# Varying an antibody against an HxlR family regulator

The antibody fragment studied here covers a mostly helical surface of a bacterial transcriptional regulator of the HxlR family, where exposed aromatic side chains lie among glutamates and asparagines.

Target sequence: MNHEKIYNCPIEASISLIGGKYKVFILFHLTNQTLRFNELQKFIPKATPKMLTQQLRELERDGLITRTVYPVVPPKTEYSLTESGESLLPVLNVLYNWGENYIANGFNGLSVTPS

Starting heavy and light variable domains: VH: EVQLVESGGGLVQPGGSLRLSCAASGFTFSSRAMNWVRQAPGKGLEWVGEIMPELLSYITHYAESVKGRFTISRDDSKNSLYLQMNSLKTEDTAVYYCARLPFIFVSGGDDGNGMYPWGQGTTVTVSS VL: DIVMTQTPLSLSVTPGQPASISCKSSQSVQRKYGGKFLNWVLQKPGQSPQRLIYEISKRSSGVPDRFSGSGSGTDFTLKISRVEAEDVGVYYCMQSMKGVTFGQGTKLEIK

All structures and outcomes are computed rather than measured, with each mutation judged by how a structure prediction model rates the interface. Each design is made from, and compared with, the best so far, called the incumbent. Numbering runs sequentially along each chain, and antibody residues are marked heavy or light.

## The heavy chain around the target's aromatic patch

The first design changes heavy leucine 55 to phenylalanine, isoleucine 59 to threonine and valine 106 to asparagine. On the target, the leucine lies against Phe25, Phe28 and Tyr96, the isoleucine against Phe43 and the valine against Asn93. The combination is predicted to be neutral and is set aside. The new ring keeps the leucine's partners, while both polar replacements only graze the target, so gains and losses may cancel.

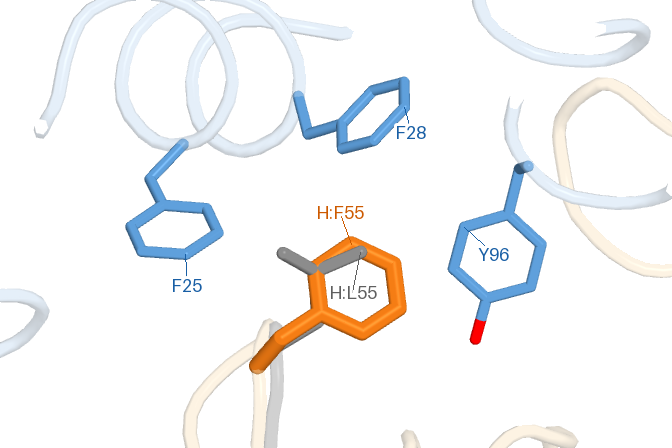
Heavy leucine 55 (gray) to phenylalanine (orange), with target Phe25, Phe28 and Tyr96 in blue. The close-ups each come from a single predicted structure, whose polar contacts are dashed; only those that persist from model to model count as bonds in the text.

Next door in CDR-H2, heavy leucine 56 to threonine alters a residue resting on target Phe28 and His29. This is predicted to weaken binding greatly, and the model finds no reliable placement for the antibody. Threonine is probably too short to cover those rings.

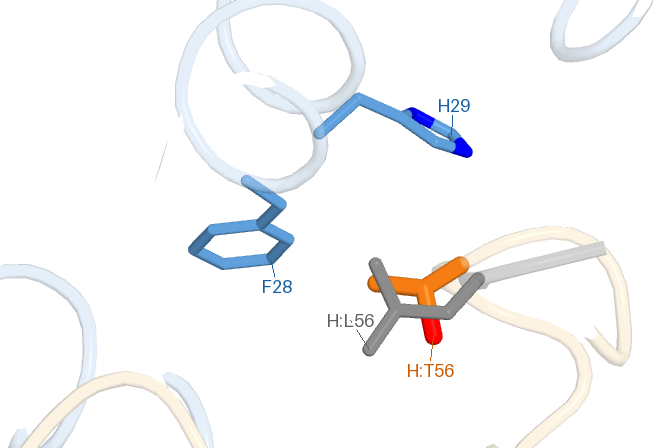
Heavy leucine 56 to threonine, beside target Phe28 and His29.

In CDR-H1, heavy serine 31 to asparagine replaces a residue that hydrogen bonds to target Glu100 and, through its backbone, to Tyr96. The design scores far below the incumbent. No dependable structure emerges, but the larger amide may not fit where serine sits.

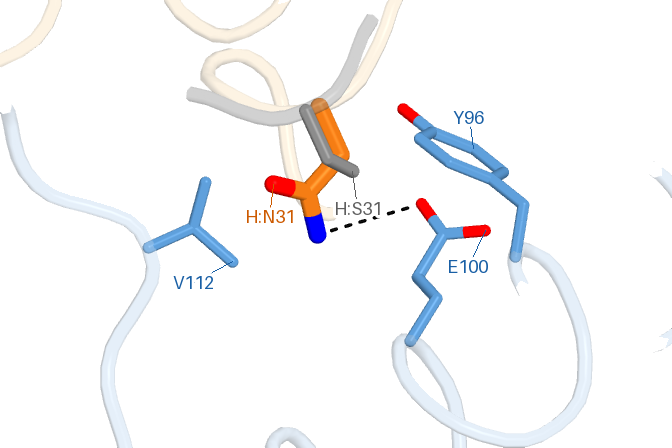
Heavy serine 31 to asparagine, with target Tyr96 and Glu100.

Heavy aspartate 111 to serine removes a CDR-H3 charge that has no steady partner on the target. Predicted binding is about the same, and the incumbent stays. The serine finds no partner either, which likely explains the indifference.

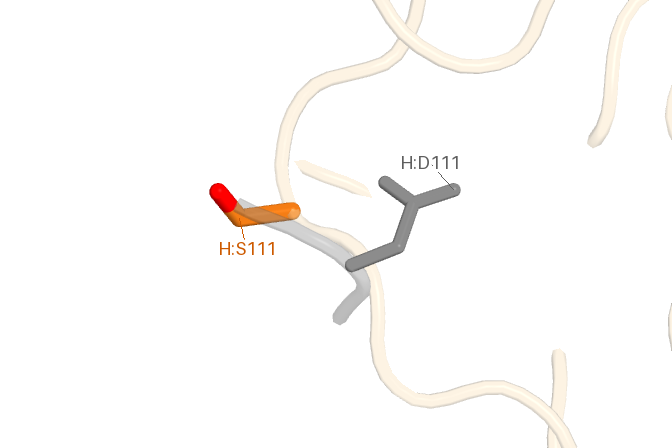
Heavy aspartate 111 to serine, with the old binder laid onto the new pose and no target residue close enough to draw.

Another design combines heavy leucine 55 to arginine, leucine 56 to valine and isoleucine 59 to leucine. Together the old residues cover target Phe25, Phe28, His29, Phe43 and Tyr96. The mutations are predicted to destabilize the complex severely, leaving its geometry uncertain. A charge facing the phenylalanines and a shorter neighbour are both plausible causes.

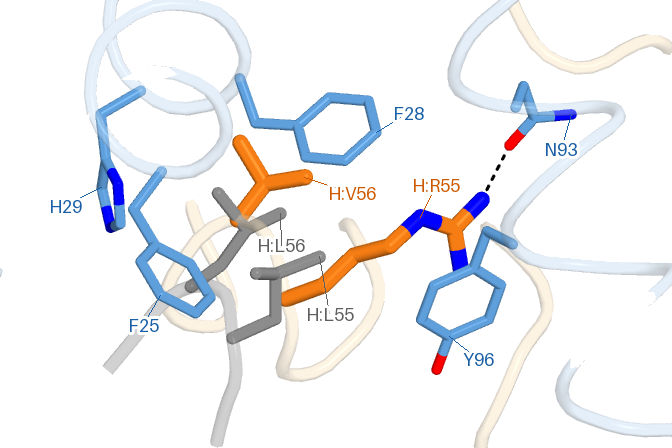
Heavy leucine 55 to arginine and leucine 56 to valine, near target Phe25, Phe28, His29 and Tyr96.

Heavy arginine 32 to glycine, leucine 55 to valine and leucine 56 to tyrosine come next. The arginine forms a salt bridge with target Glu100, and the leucines share target Phe28. The design scores level with the incumbent and is not kept. Valine and tyrosine both touch target Phe28, and the tyrosine also hydrogen bonds to its backbone. Heavy Arg100 takes over the salt bridge, which may cushion the loss.

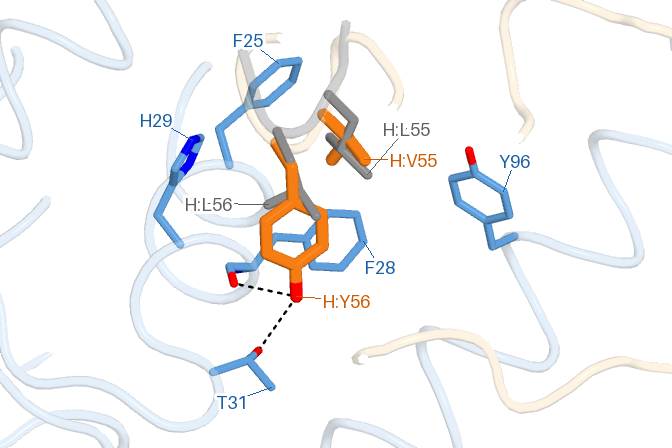
Heavy leucine 55 to valine and leucine 56 to tyrosine, around target Phe25, Phe28 and His29.

The following design changes heavy leucine 55 to asparagine, phenylalanine 103 to leucine and phenylalanine 105 to glutamine. The original leucine sits on the aromatic patch, heavy Phe103 on target Tyr96, and heavy Phe105 on target Phe28 and Thr31. By the model, the result is much less likely to bind, and its contacts cannot be trusted. Losing so much nonpolar surface is the probable cause, though no single mutation can be blamed.

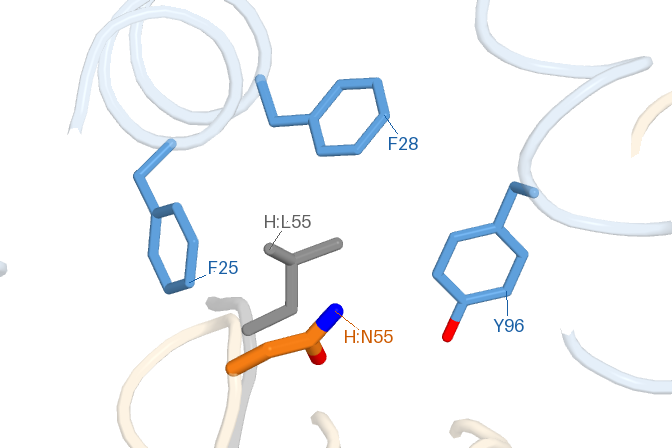
Heavy leucine 55 to asparagine, laid onto the earlier pose beside target Phe25, Phe28 and Tyr96.

## The aromatic patch and its polar rim

Heavy leucine 55 to phenylalanine returns, now with heavy serine 107 to threonine and light methionine 97 to leucine. Heavy Leu55 meets the target's rings, the serine has no steady contact, and the methionine brushes target Asn32. This set is predicted to strengthen binding and becomes the incumbent. Heavy Phe55 keeps the aromatic contacts, heavy Thr107 grazes target Asn93, and light Leu97 makes a backbone hydrogen bond to target Asn32. Ring against ring packing may help, but the phenylalanine also appeared in a neutral design, so credit belongs to the set.

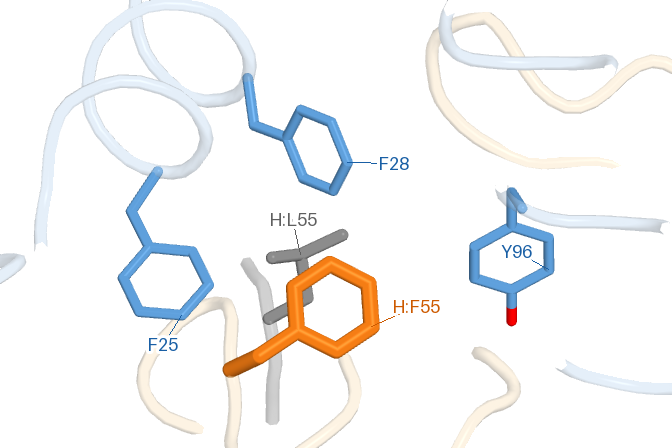
Heavy leucine 55 to phenylalanine, among target Phe25, Phe28 and Tyr96.

Onto this background go heavy arginine 32 to serine, isoleucine 59 to threonine and isoleucine 104 to proline. The old residues contact target Glu100, Phe43 and Thr31, respectively. Together the mutations are predicted to be beneficial, and all are carried forward. Threonine still meets target Phe43, while serine and proline make only glancing contact. Heavy Arg100 again pairs with target Glu100 and now hydrogen bonds to target Tyr96, and heavy Ser57 bonds to target His29. These indirect gains may account for the improvement.

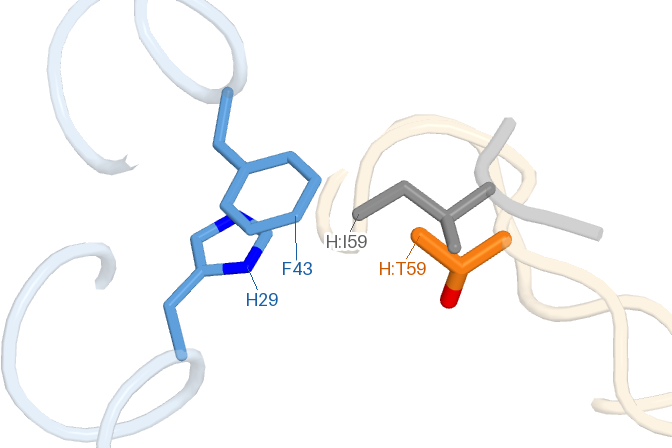
Heavy isoleucine 59 to threonine, near target His29 and Phe43.

A design spanning both chains changes heavy phenylalanine 55 to leucine, heavy glycine 109 to serine and light tyrosine 33 to phenylalanine. Heavy Phe55 covers the aromatic patch, the glycine skims target Asn97, and the tyrosine hydrogen bonds to target Glu83. It scores below the incumbent. The leucine does not reach target Tyr96, and light Phe33 keeps its packing but lacks the hydroxyl for the bond. Either loss could matter.

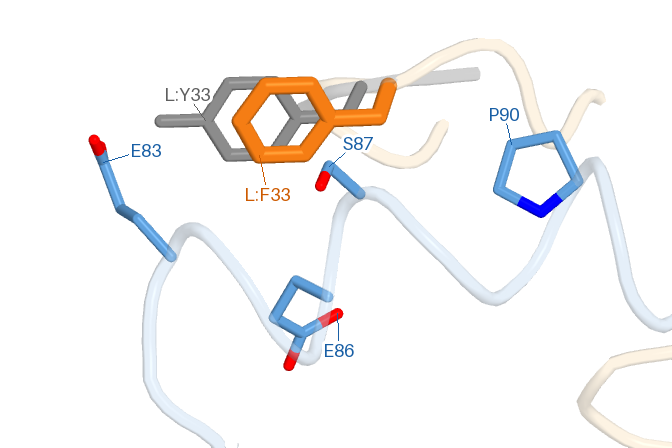
Light tyrosine 33 to phenylalanine, against target Glu83, Glu86, Ser87 and Pro90.

## The tip of CDR-H3 and neighbouring loops

Heavy phenylalanine 105 to tyrosine adds a hydroxyl to a ring lying against target Phe28 and Leu89. The mutation is predicted to be deleterious. The tyrosine keeps target Phe28 but trades Leu89 for Thr31, suggesting that the hydroxyl is poorly accommodated in this nonpolar spot.

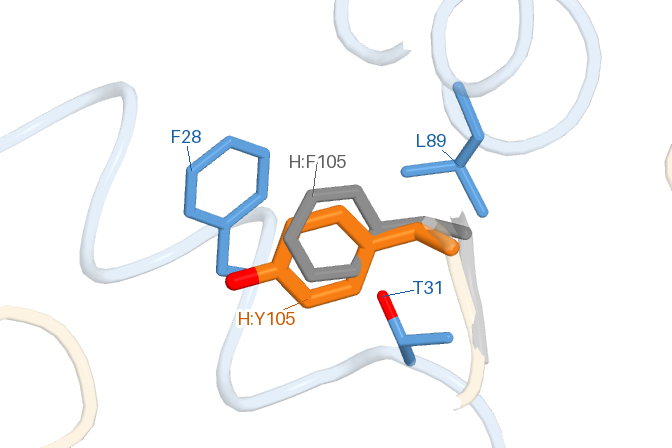
Heavy phenylalanine 105 to tyrosine, with target Phe28, Thr31 and Leu89.

Heavy valine 106 to histidine replaces a small side chain that now leans on target Tyr96. Predicted binding weakens sharply. Histidine keeps that contact and adds a hydrogen bond to target Asn97, yet heavy Arg100 loses its bond to target Tyr96 and heavy Phe103 its packing there. The bulkier ring apparently disturbs its neighbours more than a new bond can repay.

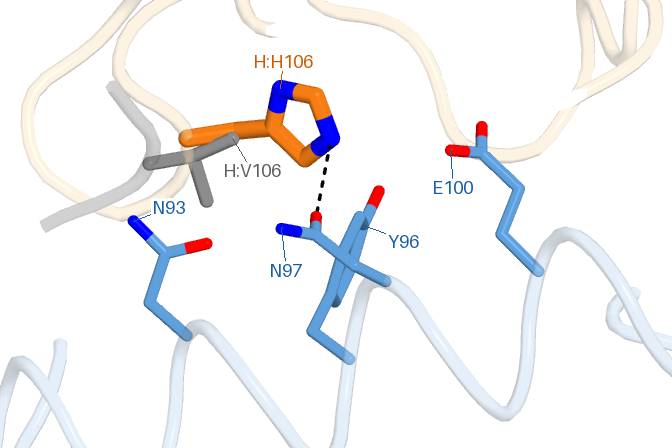
Heavy valine 106 to histidine, near target Asn93, Tyr96, Asn97 and Glu100.

Heavy leucine 56 to alanine, serine 57 to lysine and phenylalanine 105 to glutamine alter residues that between them hold target Phe28, His29, Phe43 and Leu89. The design scores far below the incumbent. The antibody sits differently, with the lysine bonding to the backbone of target Phe28 and the glutamine to target Asn32 and Asn93. These polar contacts seem a poor substitute for hydrophobic packing.

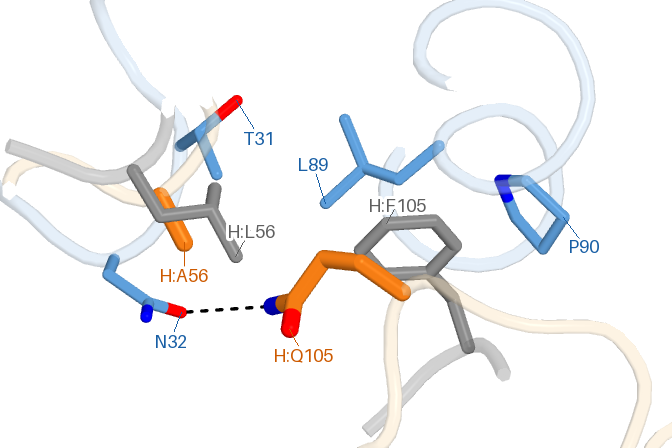
Heavy phenylalanine 105 to glutamine and leucine 56 to alanine, with the old binder laid onto the new pose near target Thr31, Asn32 and Leu89.

Heavy proline 104 to isoleucine restores the starting residue where proline only skims target Thr31 and Asn32. This is predicted to stabilize the complex, giving a new incumbent. Isoleucine settles against target Phe28 and Thr31, while heavy Phe105 gains target Leu92 and Asn93, and heavy Val106 gains target Phe28. Fuller packing is the likely reason, and the earlier set containing proline probably advanced in spite of it.

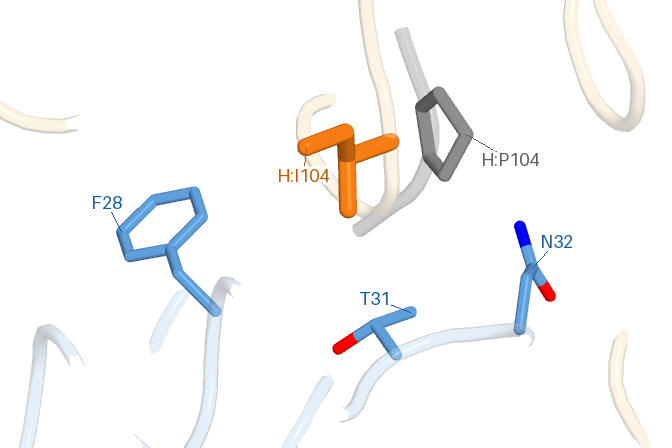
Heavy proline 104 to isoleucine, beside target Phe28, Thr31 and Asn32.

The next design takes heavy serine 32 to tyrosine, phenylalanine 55 to valine and leucine 56 to threonine. The serine lies at the edge of target Tyr96 and Glu100, and the other two cover the aromatic patch. The model rates it far less likely to bind and offers no credible arrangement. The threonine, already damaging alone, may suffice to explain this.

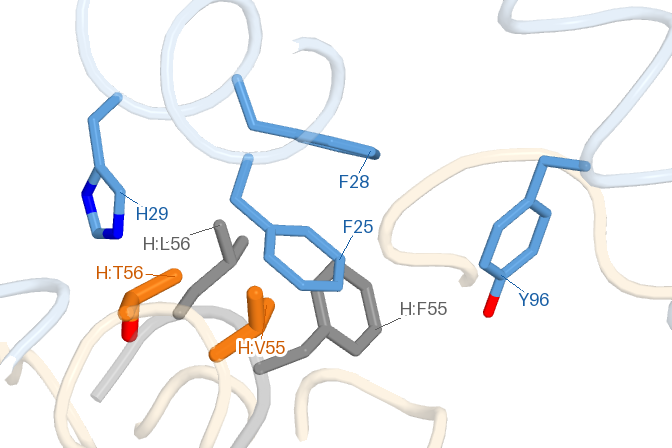
Heavy phenylalanine 55 to valine and leucine 56 to threonine, laid onto the earlier pose by target Phe25, Phe28, His29 and Tyr96.

Within CDR-H3, heavy isoleucine 104 to proline joins valine 106 to aspartate and threonine 107 to serine. The isoleucine and valine share target Phe28, and the threonine hydrogen bonds to target Asn93. The set is predicted to be strongly deleterious. Proline makes little contact, serine lets go of the target, and aspartate lands near target Glu100, where like charges probably repel.

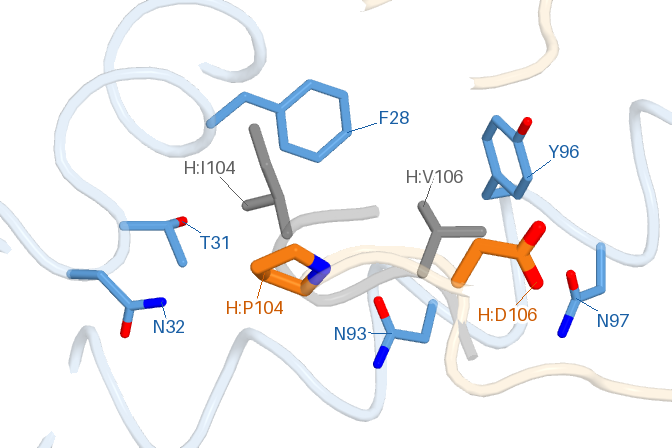
Heavy valine 106 to aspartate and isoleucine 104 to proline, with target Phe28, Thr31, Asn93 and Tyr96.

## The interface as a whole

The best design is the one that restores heavy Ile104. It scores far above the start, and the model has moderate confidence in its interface. It retains heavy Ser32, Phe55, Thr59 and Thr107 and light Leu97 as its changes.

Its sequence: VH: EVQLVESGGGLVQPGGSLRLSCAASGFTFSSSAMNWVRQAPGKGLEWVGEIMPEFLSYTTHYAESVKGRFTISRDDSKNSLYLQMNSLKTEDTAVYYCARLPFIFVTGGDDGNGMYPWGQGTTVTVSS VL: DIVMTQTPLSLSVTPGQPASISCKSSQSVQRKYGGKFLNWVLQKPGQSPQRLIYEISKRSSGVPDRFSGSGSGTDFTLKISRVEAEDVGVYYCMQSLKGVTFGQGTKLEIK

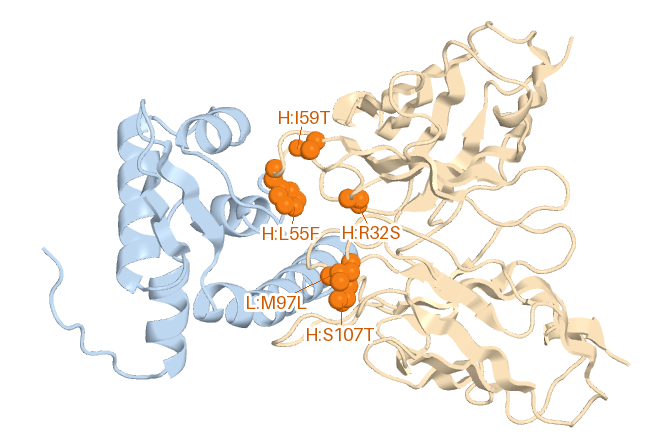
The final complex, with the target pale blue, the binder pale orange and side chains that differ from the start as orange spheres.

The predictions favor hydrophobic cover over target Phe25, Phe28 and Tyr96. In the heavy chain this means Phe55, a sizeable residue such as leucine at 56, and the CDR-H3 run of Phe103, Ile104, Phe105 and compact Val106.

Around that core they favor matched polar partners: a small heavy Ser31 by target Tyr96, heavy Ser57 at the backbone of target Phe43, heavy Arg100 against target Glu100, and heavy Thr107 on target Asn93. Light Arg31, Lys32 and Tyr33 offer positive charges and a hydroxyl to target Glu83 and Glu86, although none is varied alone.

In the heavy chain, the predictions disfavor asparagine at 31, short side chains at 56, proline at 104, added polarity at 105, and histidine at 106. Combined mutations also suggest avoiding charged or polar residues at heavy 55 and an acid near target Glu100.